How does an antibody grip a surface made mostly of helices, where greasy side chains lie among hydroxyls and charges? It has to cover the nonpolar parts while finding partners for the polar groups it takes out of water. That is the problem posed by this site on a bacterial YdhG-like domain-containing protein.

Target: MATMQPKSTRKPPEPSDDHAPIAAWIKSTMPDLQPILAHLDGQIRKALPEASYALKWKKAYYGLPDKGWVIELVAYDVSVNVVFFAGAKFDPPPPLGEGSRYVKVRSLEEAKATTVASWIGQAGEHPGWK

Starting antibody Fv: VH: EVQLQESGPGLVKPSETLSLTCTVSGFSVSKKFISWVRQPPGKGLEWLGVMFYYAGPFYNSVFKSRLTISKDNSKNQVSLKLSSVTAADTAVYYCARSENWDGIIAYWGQGTLVTVSS VL: DIVLTQSPDSLAVSLGERATINCRASESVYGILYNSLHWFQQKPGQPPKLLIYRASNRESGIPDRFSGSGSRTDFTLTISSLQAEDVAVYYCHQNVQLPLTFGGGTKVEIK

All structures and binding effects here come from computer modelling, not from experiment. Numbering is sequential along each chain, not by an antibody scheme. Binder residues are marked VH or VL, and unmarked residues belong to the target.

At the start, VH CDR-H2 touches A47, A117, G121 and E125, and CDR-H3 reaches D91, P92 and S118. VL CDR-L1 covers a patch including P95, V103 and W119, while the CDR-L3 backbone hydrogen-bonds to T114. Each round alters the best design so far, the template.

Are VL S36Q and VL L98F harmful or helpful to the complex?

Prediction: Helpful. In CDR-L1, VL S36 has no steady contact, whereas the longer glutamine hydrogen-bonds to T114 and T115. In CDR-L3, VL L98 only grazes T114, and phenylalanine rests against it. Threonine offers both a hydroxyl and a methyl group, so an amide and a ring plausibly suit this spot, though their contributions cannot be separated. Both enter the template.

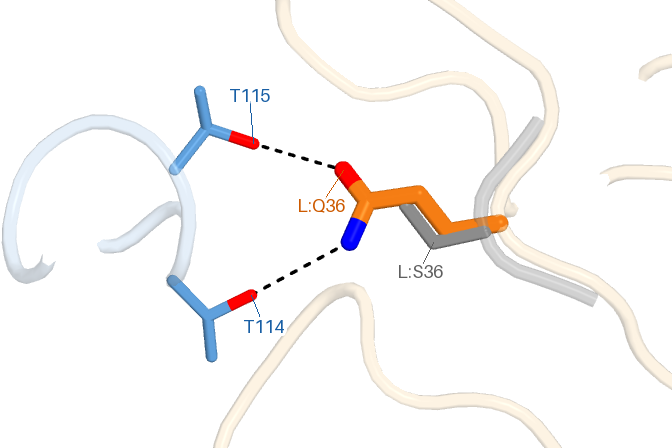
VL S36Q beside T114 and T115, with the old side chain gray, the new one orange and target residues blue. Here and below, any dashes link polar atoms that lie close in one sampled model; only those that persist from model to model count as bonds in the text.

Does binding rise after VH Y54L, VL L33Y and VL Y34F?

Prediction: No, it stays about flat. VH Y54 lies against A47 and G121 and hydrogen-bonds to the A117 backbone, while leucine moves to G124 and E125. VL Y33 keeps the contacts with P95 and W119 and adds a bond to the P93 backbone. VL position 34 has no steady partner either way, and VL Q36 loses its bond to T115. Gains and losses seem to cancel, and the template stands.

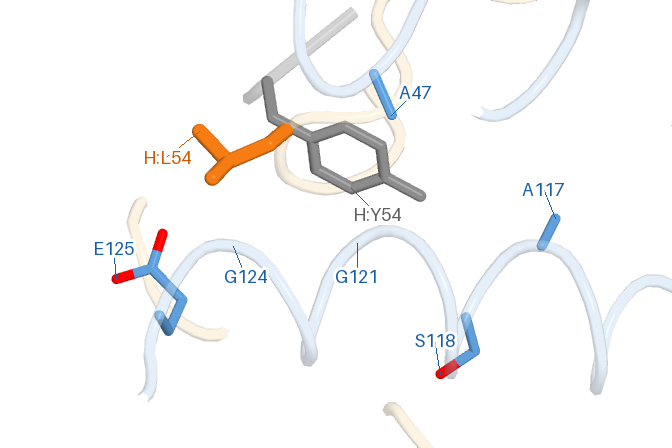
VH Y54L with A47, A117, S118, G121, G124 and E125.

Does the variant with VH Y54G and VL Q97Y bind less well than the template?

Prediction: No, it binds better. Glycine gives up the ring's contacts but forms a backbone-to-backbone hydrogen bond with A47, perhaps because the loop can now approach more closely. Nearby, VH F52 settles on S118 and VH Y53 engages E125. In CDR-L3, tyrosine lays a broad face on E109 and A113, where glutamine hardly touched the target. Either change could be responsible, and both are carried forward.

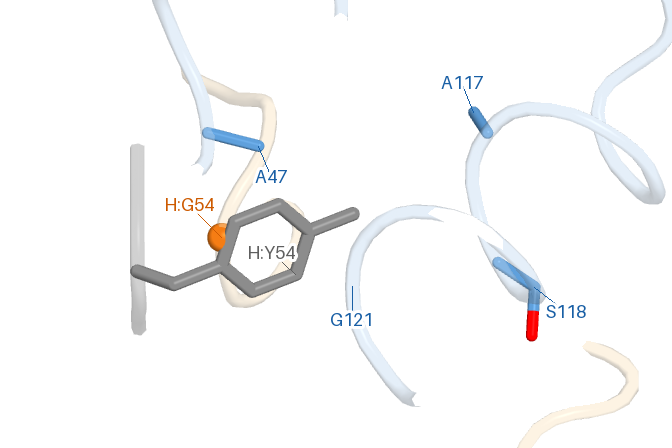
VH Y54G with A47, A117, S118 and G121.

Would you say VH W101H and VL I32W make a better or a worse binder?

Prediction: Neither; it stays comparable. Histidine in CDR-H3 loses G121 but keeps D91, Q122 and the backbone bond to S118. In CDR-L1, tryptophan retains isoleucine's contacts with P95, V103 and W119, adds E110, A113 and V116, and bonds to the K104 backbone. Meanwhile VH Y53 loses its bond to E125. The wider footprint brings no net predicted gain, so the template stays.

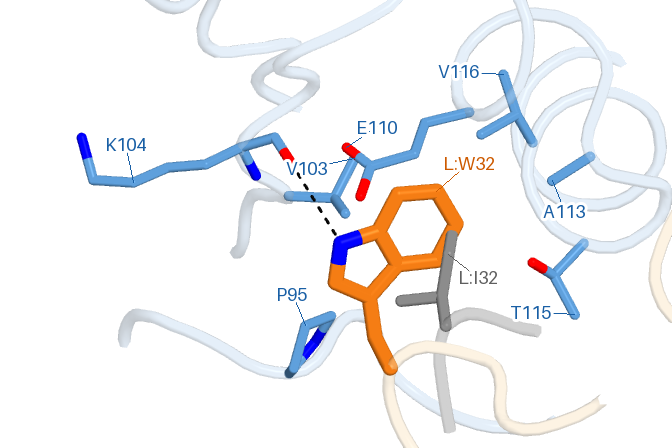
VL I32W with P95, V103, K104, E110, A113, T115 and V116.

Do VL I32L and VL F98Y harm or help the complex?

Prediction: Neither; they are roughly neutral. Leucine keeps V103 and trades P95 and W119 for E110. Tyrosine sits on T114 as phenylalanine does, with no new bond from its hydroxyl. Both positions appear to tolerate a close chemical relative, and neither change is kept.

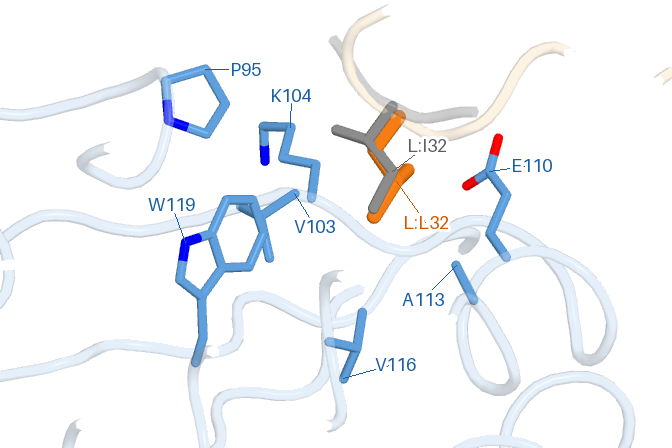
VL I32L with P95, V103, K104, E110, A113, V116 and W119.

Does binding go up with VH Y53K, VL N95Q and VL V96D?

Prediction: No, it falls sharply. Lysine still touches E125 but loses tyrosine's hydrogen bond and forms no salt bridge, and the bridge from VH K31 to E125 disappears. VL positions 95 and 96 still bond to T114 through their backbones, but aspartate puts a negative charge near E109. Repulsion there and weaker pairing at E125 are both plausible causes. The template is unchanged.

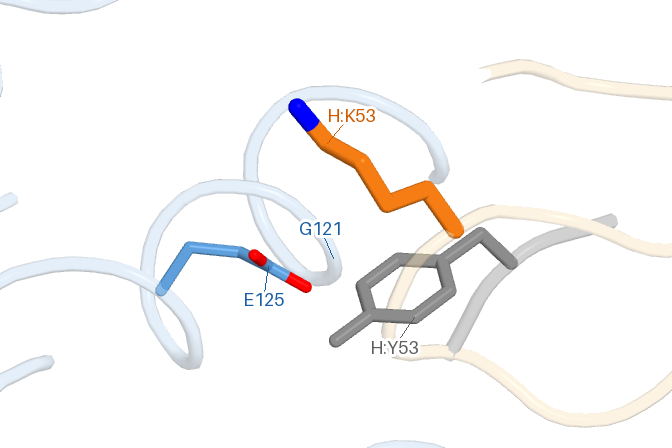
VH Y53K with G121 and E125.

With VH G54M, VL L33W and VL Y34N, is the target bound less well?

Prediction: Yes, much less well. Methionine reaches G124 but loses glycine's backbone bond with A47, and the bond from the VH P57 backbone to K46 goes too. Tryptophan keeps P95 and W119 but drops leucine's contact with P92, while asparagine loses tyrosine's faint touch there. VL Q36 also lets go of T115. Extra bulk may unsettle both loops, and the set is dropped.

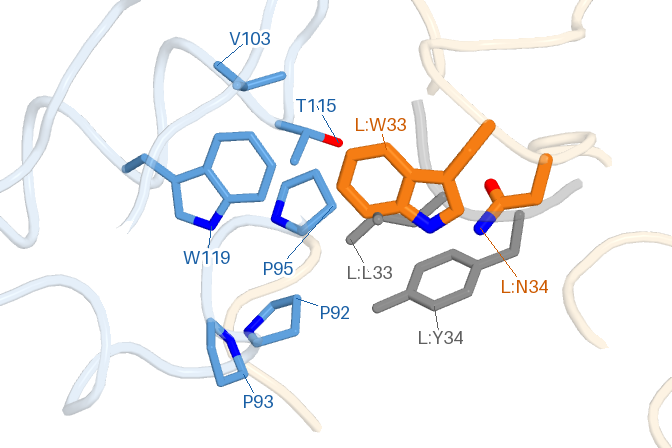
VL L33W and VL Y34N with P92, P93, P95, V103, T115 and W119.

How would you judge VH W101T with VL I32Y: a better binder or a worse one?

Prediction: A worse binder. Threonine keeps only D91, losing G121, Q122 and the backbone bond to S118. Tyrosine leaves P95 but gains hydrogen bonds to E110 and the K104 backbone. Elsewhere, VH Y53 leaves E125. Since histidine at VH 101 keeps the S118 bond in a comparable design, a ring may help seat CDR-H3, although the accompanying changes differ. The template holds.

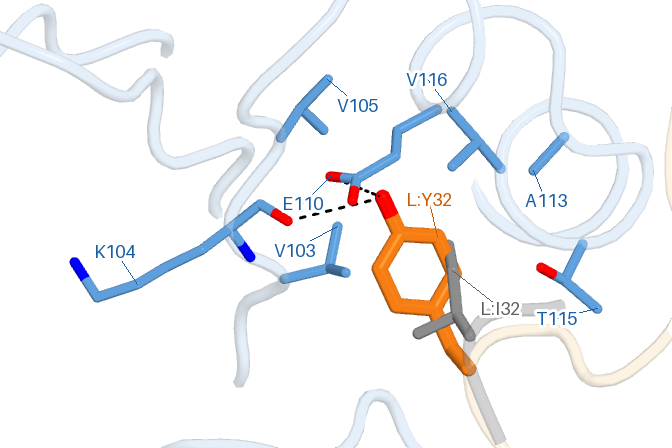
VL I32Y with V103, K104, V105, E110, A113, T115 and V116.

Are VH Y53T, VH A55G and VH P57T, all in CDR-H2, harmful or helpful?

Prediction: Very harmful. VH T53 hydrogen-bonds to E125 and the G121 backbone but lacks the ring's packing. VH G55, like alanine, only brushes the target, and VH T57 loses proline's backbone bond to K46. VH F52 and VH W101 both leave S118, though the VH N100 backbone picks it up. Removing a proline and adding a glycine may loosen the loop. None is adopted.

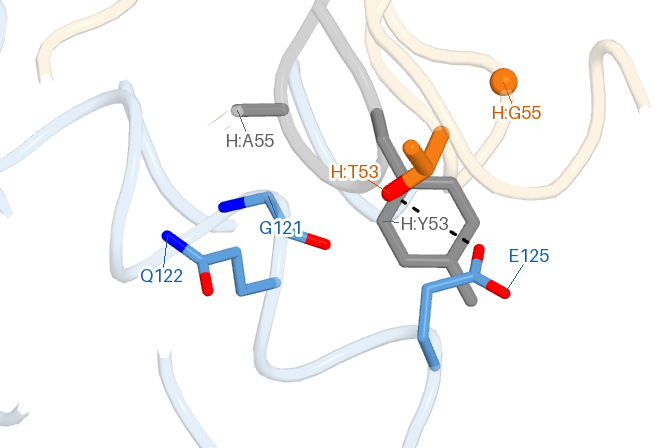
VH Y53T and VH A55G with G121, Q122 and E125, the old binder laid onto the new pose.

Does binding rise after VL E27R and VL F98S?

Prediction: No, it falls. In CDR-L1, arginine turns a like-charge encounter with E109 into a salt bridge. Serine, however, loses phenylalanine's contact with T114, and VH F52 slips off S118. An exposed salt bridge often earns little in water and may not repay the lost packing. Arginine is not tried alone, and the template remains.

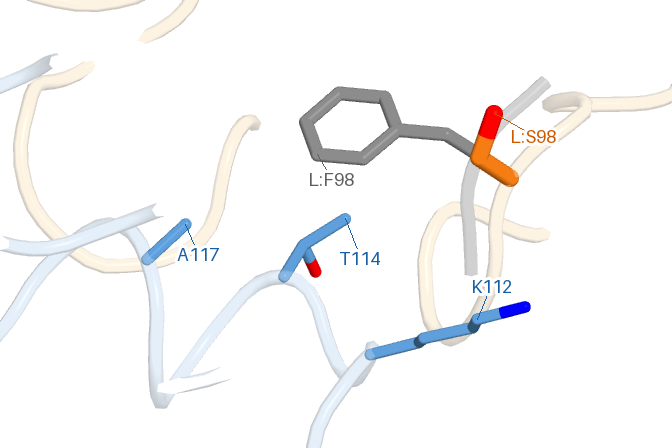
VL F98S with K112, T114 and A117.

Does the variant with VL V96E and VL F98K bind less well than the template?

Prediction: Yes, far less well. Glutamate keeps valine's backbone bonds to T114, touches A113 and adds hydrogen bonds to T114 and T115, while VL Q36 loses T115. Lysine scarcely reaches T114, where the ring sat. The new bonds may not cover the cost of drawing charges out of water and losing that ring. Both changes are discarded.

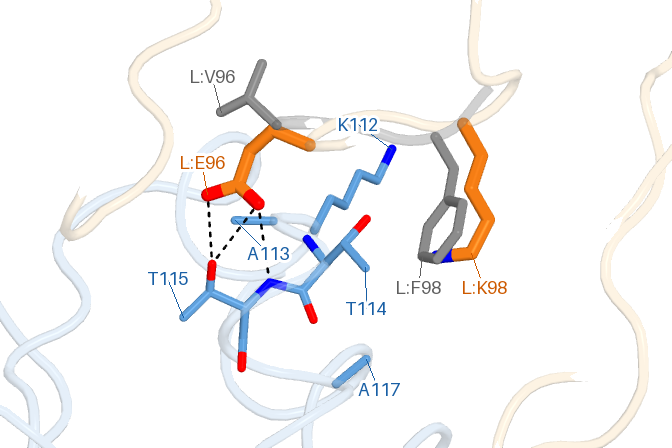
VL V96E and VL F98K with K112, A113, T114, T115 and A117.

Could you assess whether VH Y53L, VH G54L and VL V96H give a better or a worse binder?

Prediction: A worse binder. VH L53 touches E125 but has no hydroxyl to bond with it. VH L54, like methionine earlier, exchanges the A47 backbone bond for contact with G124. VL H96 preserves the T114 bonds and adds A113. The lost contacts point toward CDR-H2, without isolating a cause, and the template stays.

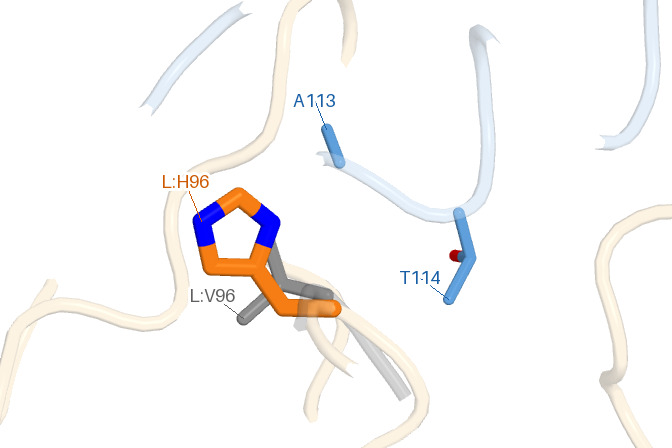
VL V96H with A113 and T114.

Do VL F98L and VL L100R harm or help the complex?

Prediction: They harm it greatly. In the template, VL F98 rests on T114 and VL L100 grazes it. The variant yields no reliable bound structure, so its contacts cannot explain the result. Leucine at VL 98 is present in the starting design, which casts suspicion on the large, charged arginine without proving it responsible. Neither is kept.

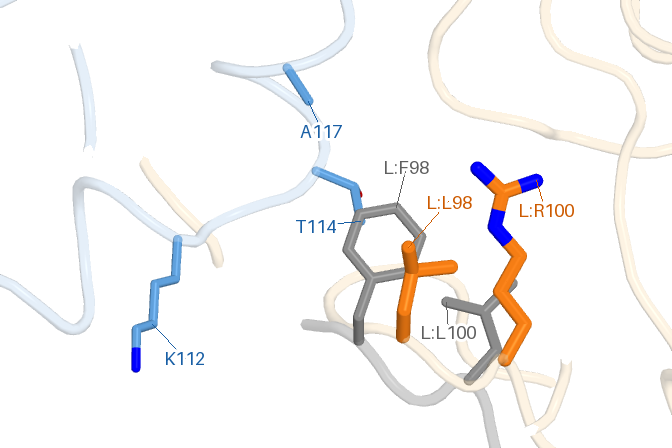
VL F98L and VL L100R with K112, T114 and A117.

Does binding rise after VH G56I, VH F58Y and VH I105F?

Prediction: Yes, it rises. In CDR-H2, glycine only skims K46, whereas isoleucine lies against K46 and A47, whose carbon chain and methyl group suit a greasy partner. VH Y58 lightly touches Q43, as phenylalanine did, and also K46. VH position 105 in CDR-H3 has no steady contact before or after. VH Y53 gains Q122, but its hydrogen bond to E125 is lost, along with the VH K31 salt bridge and the VH P57 backbone bond. New packing may outweigh these losses, though no change is tested alone. All three are carried forward.

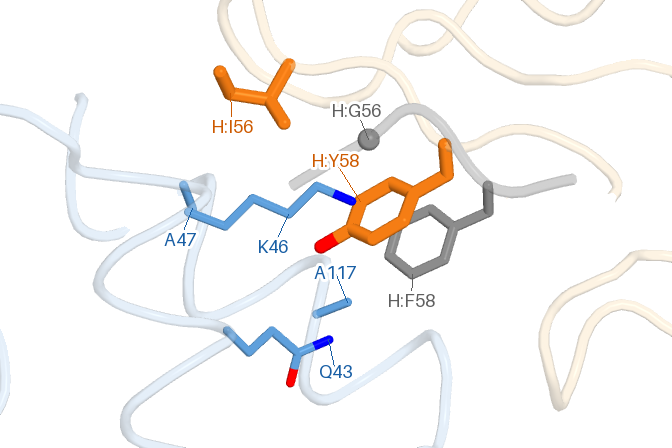
VH F58Y and VH G56I with Q43, K46, A47 and A117.

This design is the best overall, with a confidently modelled interface and predicted binding far better than at the start. It carries VH Y54G, G56I, F58Y and I105F, and VL S36Q, Q97Y and L98F.

Final design: VH: EVQLQESGPGLVKPSETLSLTCTVSGFSVSKKFISWVRQPPGKGLEWLGVMFYGAIPYYNSVFKSRLTISKDNSKNQVSLKLSSVTAADTAVYYCARSENWDGIFAYWGQGTLVTVSS VL: DIVLTQSPDSLAVSLGERATINCRASESVYGILYNQLHWFQQKPGQPPKLLIYRASNRESGIPDRFSGSGSRTDFTLTISSLQAEDVAVYYCHQNVYFPLTFGGGTKVEIK

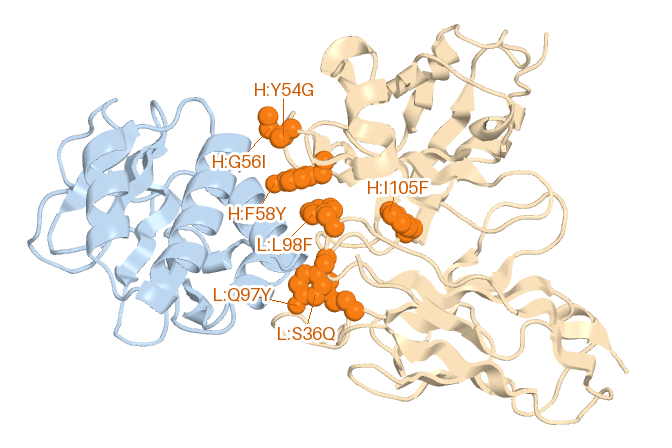
The final complex, with the target pale blue, the binder pale orange and side chains that differ from the start as orange spheres.

So what does this target want? Around T114 and T115, the predictions favor backbone hydrogen bonds from VL 95 and 96, an amide at VL 36 and an aromatic ring at VL 98, with tyrosine at VL 97 covering E109, K112 and A113. The patch around P95, V103 and W119 suits nonpolar side chains at VL 32 and 33, with no evident benefit from enlarging them.

On the VH side, they favor F52 against A117 and S118, tyrosine at 53 along G121, Q122 and E125, glycine at 54, isoleucine at 56 against K46 and A47, and a ring at 101 beside D91.

With the caution that these changes come in combinations, the predictions argue against acids at VL 96, serine or lysine at VL 98, arginine at VL 100, long side chains in place of VH G54, and removing the rings at VH 53 and 101. Added hydrogen bonds or salt bridges do not rescue the designs that give up that ring packing.